A leucine on one helix of the target, a protein adenylyltransferase, is surrounded by four hydrophobic side chains from the starting design, a three-helix minibinder of 63 residues. All structures and outcomes here come from a structural model and, though plausible, have not been verified by experiment.

Target sequence: MNEQMRSAREKVRGILQKNGIKRAAFFGSIVRGEMTDESDIDILIEFEGRKSLLDLAGLKLDLEDALQRRVDLLTYRSLHPMLKDRILAEQVQIL

Starting binder: MRYRLLEFFREYLERFDRAGLDADAAIDAAYRLLRDRYGDDIDFDDRIRAEYRELMREALRRR

Here is the predicted structure of the unmutated complex.
């Protein structure tokens, strides 16, 4: 796990747990070491139970405040089939 | 808090606003996109839809 990822993990783990996230992982440019100042942080999540659209929006905003970057949230159920194997193979666990 | 939520929804709304839809049509199209993307994981009931619509109308008024 690179230092940027380790720092981000420490900033978001509590937020994710408080918001009922059962598991979460980074994927994308942060795990490949390819982030730029323009890059979103990609986070894959699994909710514990059902949440509302407004809960999702609030979670995204809280994560963005903590990371001072845009965050793209995907769920395991929303992964495009053509990308699923690649994303799951590269993911790095947060919780 | 309500103002911050507008940022999240505005990004989706702008996609359909650029397509030339009227405001209500753009709000509904963005809602369907969100439901298609997250509908297996989160609730999209009538109460949530009503609150979403109100937030989106406020976002359009501030533009």
């Amino acid at each position: 796990m690179n230092e940027q990822m380790r720092s981000a993990r420490e900033k978001v783990r509590g937020i994710l747990q408080k918001n009922g996230i059962k598991r979460a992982a980074f994927f994308g440019s942060i795990v490949r070491g390819e982030m730029t100042d323009e890059s979103d942080i990609d986070i894959l999540i699994e909710f514990e139970g059902r949440k509302s659209l407004l809960d999702l929006a609030g979670l995204k905003l809280d994560l963005e405040d903590a990371l001072q970057r845009r965050v793209d949230l995907l769920t395991y159920r929303s992964l495009h089939p053509m990308l699923k194997d690649r994303i799951l193979a590269e993911q790095v666990q947060i919780l | 808090m309500r103002y911050r939520l507008l940022e999240f929804f505005r990004e989706y709304l702008e996609r359909f606003d650029r397509a030339g839809l009227d405001a209500d049509a753009a709000i509904d199209a963005a809602y369907r996109l969100l439901r298609d993307r997250y509908g297996d994981d989160i609730d999209f009931d009538d109460r949530i839809r009503a609150e979403y619509r109100e937030l989106m109308r406020e976002a359009l008024r501030r533009r």

That leucine is target L53, met by binder F9, I42, F44 and Y52. The binder's first helix lies along target L56, A57, K60 and L61, while the loop after its second helix reaches target F47, R50, K51, T75 and R77. The starting design is the current lead until a candidate improves on it.

## Candidate 1: L60A

L60A is predicted to leave binding about the same. Neither side chain at this third-helix position keeps contact with the target, and the leucine stays.

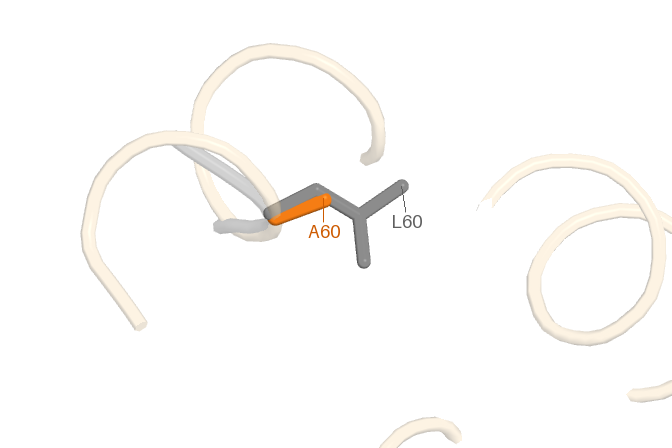
Binder L60A, with the old side chain gray and the new one orange; target residues, blue in close-ups, are too distant to appear here. Only one of the repeated predictions is pictured each time, with dashes for its possible hydrogen bonds; the text counts only contacts that most of the models share.

## Candidate 2: F9E and Y38F

Together, F9E and Y38F are expected to hurt. In the current lead, F9 touches target L53, while Y38 rests against target L56 and T75 and hydrogen-bonds to the L73 backbone. The candidate cannot be placed reliably. A charge beside leucine or the missing tyrosine hydroxyl could each be responsible.

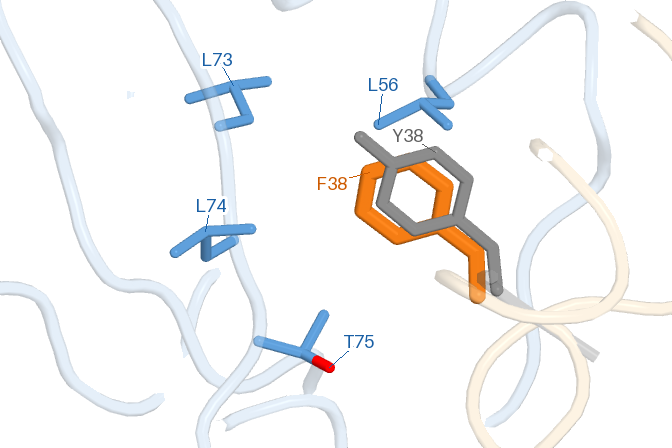
Binder Y38F with target L56, L73, L74 and T75.

## Candidate 3: I48Q

The replacement I48Q is computed to be favorable and enters the current lead. Neither residue at this third-helix position consistently touches the target, so contacts do not explain the gain.

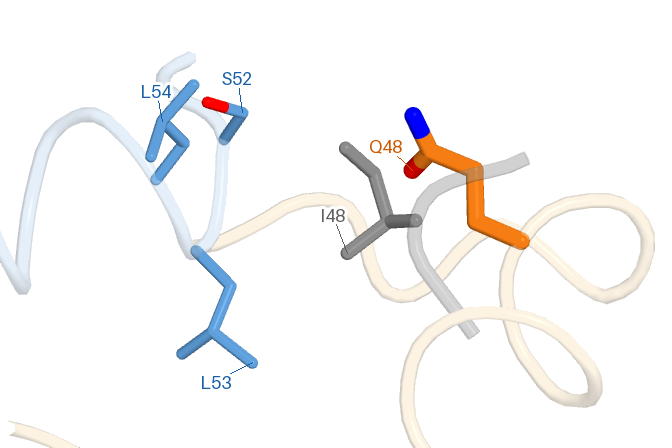
Binder I48Q with target S52, L53 and L54.

## Candidate 4: F8V and D41F

F8V with D41F is predicted to diminish binding greatly, leaving no dependable arrangement of the complex. Binder F8 spans target L53, L56, A57 and K60, a surface valine may be too short to cover. Phenylalanine also cannot reproduce a side-chain hydrogen bond from binder D41 to target T75.

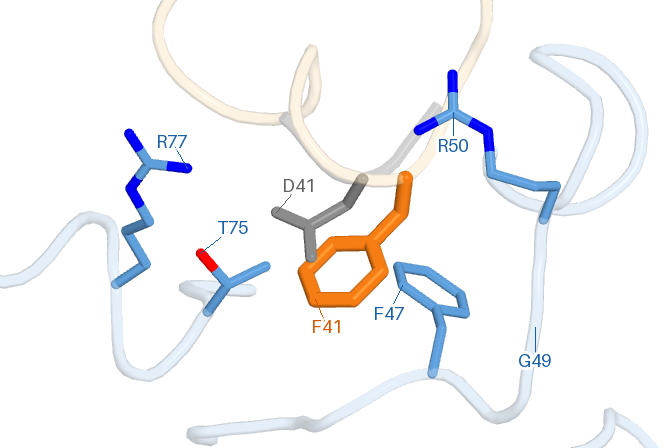
Binder D41F with target F47, R50, T75 and R77.

## Candidate 5: F8L

F8L is predicted to boost binding and is carried forward. Leucine gives up target L56 but keeps L53, A57 and K60. Nearby, binder Y3, R4 and L5 gain contacts with target L61, A57 and L53 respectively, although R4 loses its salt bridge to target D65 and I42 leaves target L56. Trimming the bulk while staying hydrophobic may let the first helix settle better.

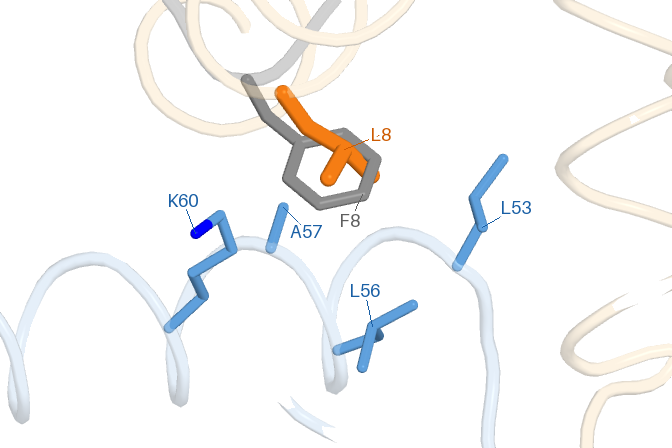
Binder F8L with target L53, L56, A57 and K60.

## Candidate 6: L8W and F44L

Combining L8W and F44L is computed to be strongly unfavorable. Both original residues touch target L53, and the candidate's placement is uncertain. Tryptophan may crowd the space that leucine fits, but the lost ring at position 44 could also matter.

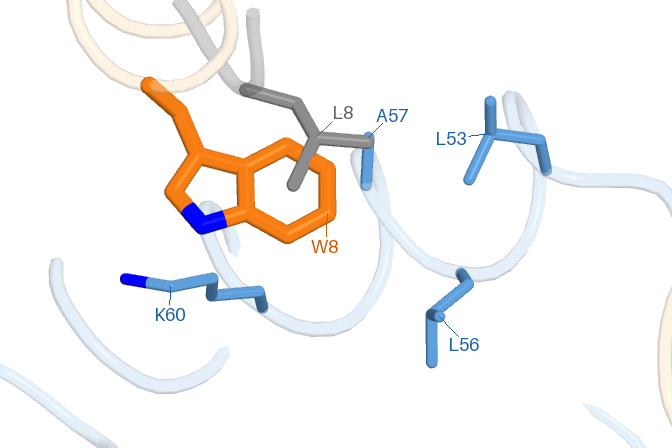
Binder L8W with target L53, L56, A57 and K60.

## Candidate 7: I42V

I42V is expected to make little difference and is not adopted. The shorter loop residue keeps target S52 and L53, loses F47 and K51, and forms a backbone hydrogen bond to R50. Binder Y3 and R4 also shed contacts, so gains and losses may cancel.

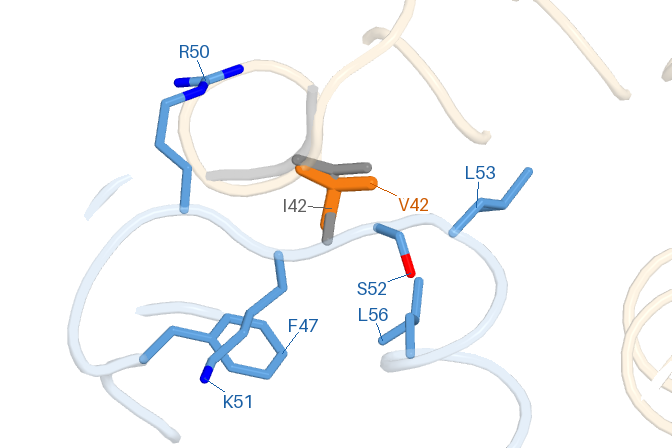
Binder I42V with target F47, R50, K51, S52 and L53.

## Candidate 8: R4E and L5I

The pair R4E and L5I is expected to hurt considerably. Position 4 still touches target A57 and L61, losing G58, and position 5 still touches target L53 and L54. Such similar contacts do not account for the drop; charge reversal and a beta-branched residue in the helix are both possible causes.

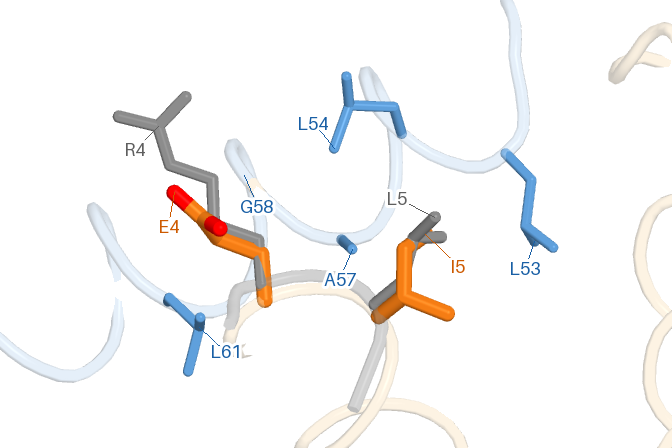
Binder R4E and L5I with target L53, L54, A57, G58 and L61.

## Candidate 9: D40S and D41F

D40S plus D41F is computed to be unfavorable. Serine leaves target R77 and makes a backbone hydrogen bond to R50 instead. Phenylalanine lies against target F47, T75 and R77 but lacks the hydrogen bond to T75, suggesting that added hydrophobic surface does not repay the loop's lost polar interactions.

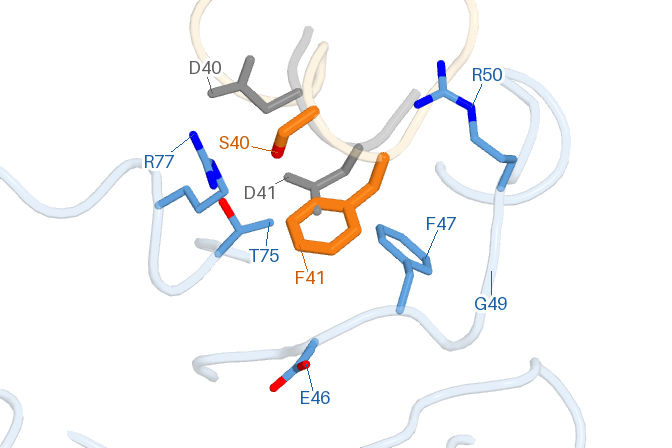
Binder D40S and D41F with target F47, R50, T75 and R77.

## Candidate 10: I42V and D45P

I42V with D45P is expected to help, and both join the current lead. V42 touches target K51, S52, L53 and L56. Binder G39 and V42 gain backbone hydrogen bonds to target R50, binder R37 gains one to target S78, and binder D41 forms a salt bridge with target R77.

Because I42V alone is neutral in candidate 7, the gain points to proline, by itself or in concert with valine. P45 has no lasting target contact and may act by stiffening the loop.

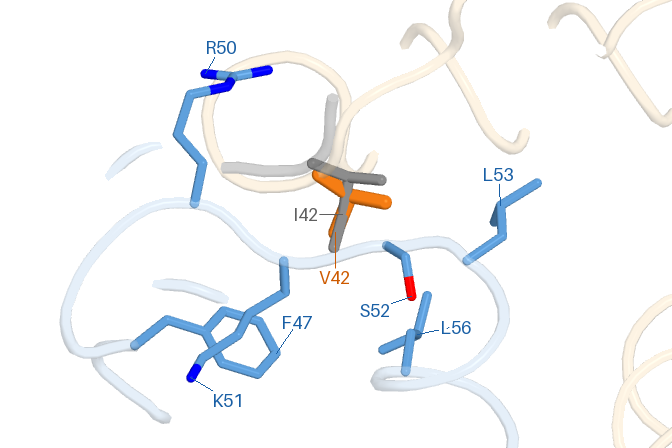
Binder I42V with target R50, K51, S52, L53 and L56.

## Candidate 11: R4E

On its own, R4E is computed to be roughly neutral, so arginine remains. Glutamate keeps target A57 and L61 and adds G58, while the new links from binder R37 and D41 disappear. This tolerance casts suspicion on L5I in candidate 8, although the current lead has since changed.

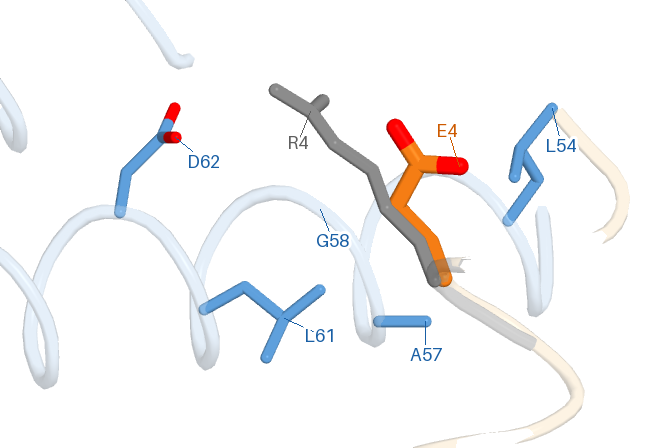
Binder R4E with target A57, G58, L61 and D62.

## Candidate 12: L8N and R15H

L8N and R15H together are predicted to diminish binding sharply, and no trustworthy complex emerges. Binder R15 only grazes target D72, whereas L8 nestles among target L53, A57 and K60. A polar amide on that largely nonpolar surface is the likelier cause, though it is not isolated.

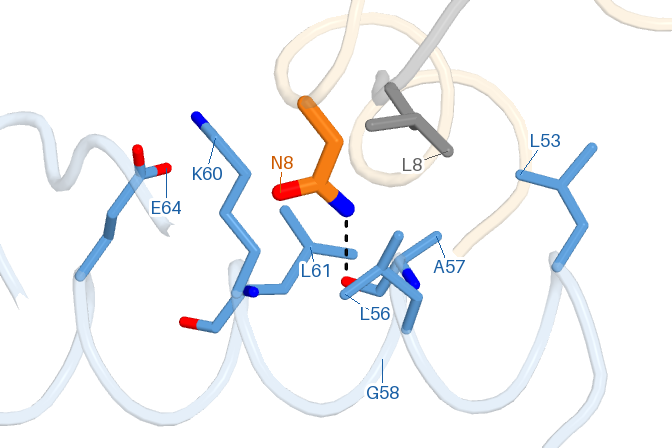
Binder L8N with target L53, L56, A57 and K60.

## Candidate 13: E11Q and D40E

E11Q with D40E is predicted to boost binding, and both are kept. Binder E11 forms salt bridges with target K60 and R70 but sits near the negative E64. Glutamine hydrogen-bonds to both K60 and E64 and still touches R70, plausibly turning repulsion into attraction. Position 40 keeps its contacts with target R50 and R77, yet may share the credit.

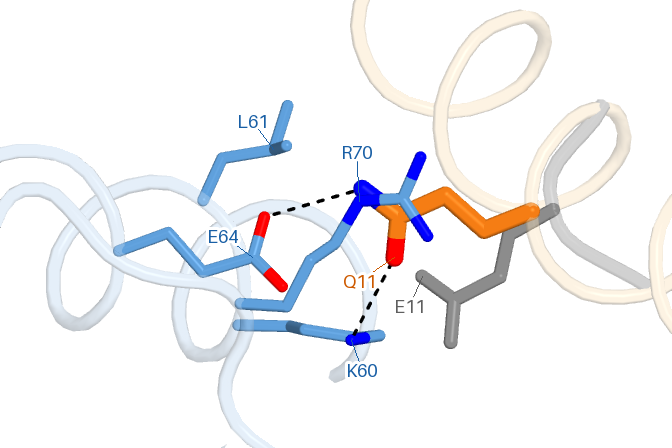
Binder E11Q with target K60, L61, E64 and R70.

## Candidate 14: L5R and Y38E

Introducing L5R and Y38E is computed to be highly unfavorable, with no reliable docking. Binder L5 normally covers target L53 and L54, and Y38 covers target L56, L73 and T75. Both replacements bring charge to mostly hydrophobic patches, where shedding water is probably costly.

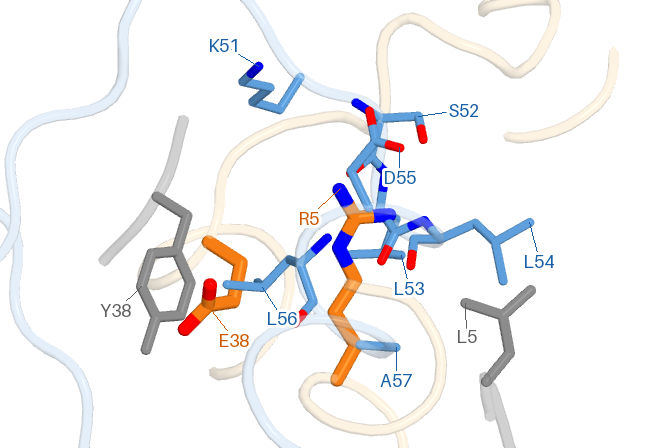
Binder L5R and Y38E, laid onto the current lead's pose, with target L53, L54, L56 and A57.

## Candidate 15: E40P

E40P is expected to hurt. Proline retains the backbone hydrogen bonds to target R50 and R77 and still rests on R77, so the contacts offer no explanation. Losing a negative charge near two arginines, or restricting the backbone here, might be the cost.

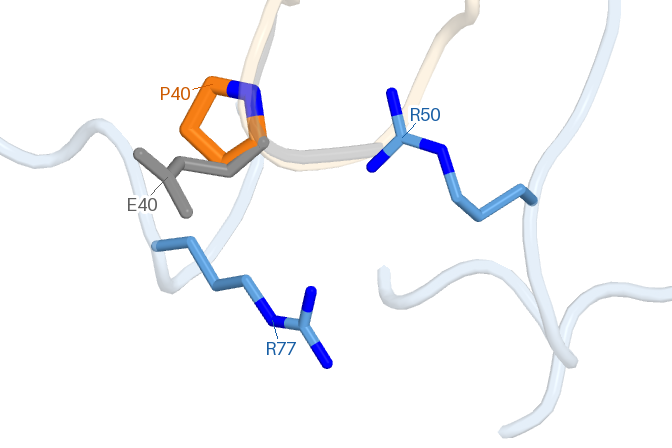
Binder E40P with target R50 and R77.

## Candidate 16: E40S and Y52L

Pairing E40S with Y52L is predicted to diminish binding substantially. Serine preserves the contacts at position 40 but not the charge. Binder L52 no longer reaches target L53 as tyrosine does, and binder L8 loses L53 too. Uncovering that leucine may compound the loss of the acid.

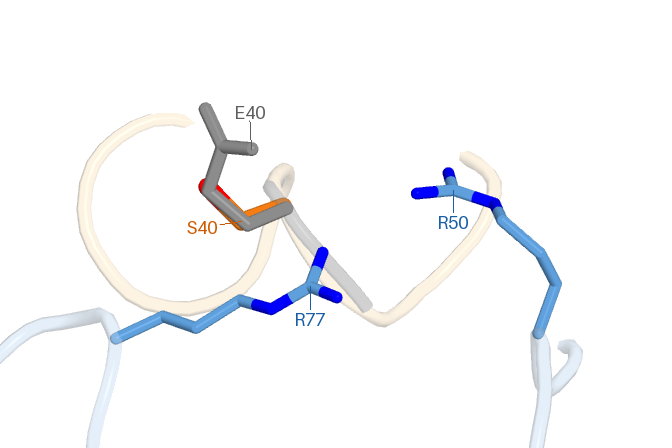
Binder E40S with target R50 and R77.

## The final design and its target

The best design overall is candidate 13, which carries F8L, E11Q, D40E, I42V, D45P and I48Q. It is predicted to bind far better than the start, with a confidently modelled interface.

Final binder: MRYRLLELFRQYLERFDRAGLDADAAIDAAYRLLRDRYGEDVDFPDRQRAEYRELMREALRRR

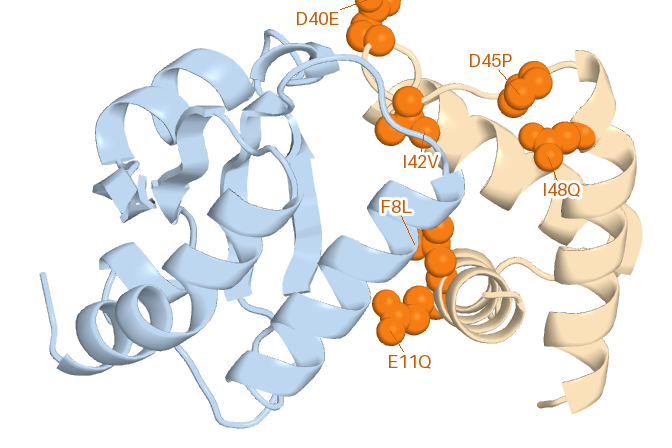
The final complex, with the target pale blue, the binder pale orange and side chains that differ from the start as orange spheres.

The predictions favor hydrophobic cover for target L53 and its neighbors, supplied by binder L5, L8, F9, V42, F44 and Y52, with Y38 lying against target L56 and hydrogen-bonding to the L73 backbone. Leucine is preferred to phenylalanine at position 8, and position 42 accepts valine or isoleucine. Evidence for the others comes from paired replacements, which argue against adding charge or polarity to this patch or greatly changing side-chain size.

Around that center, the favored binder has glutamine at position 11, between target K60 and E64, an acid at 40 near target R50 and R77, and aspartate at 41 for target T75 and R77. Position 4 tolerates either charge. Proline appears to suit loop position 45 but not 40, and glutamine is favored at 48, so residues without steady target contacts also deserve attention.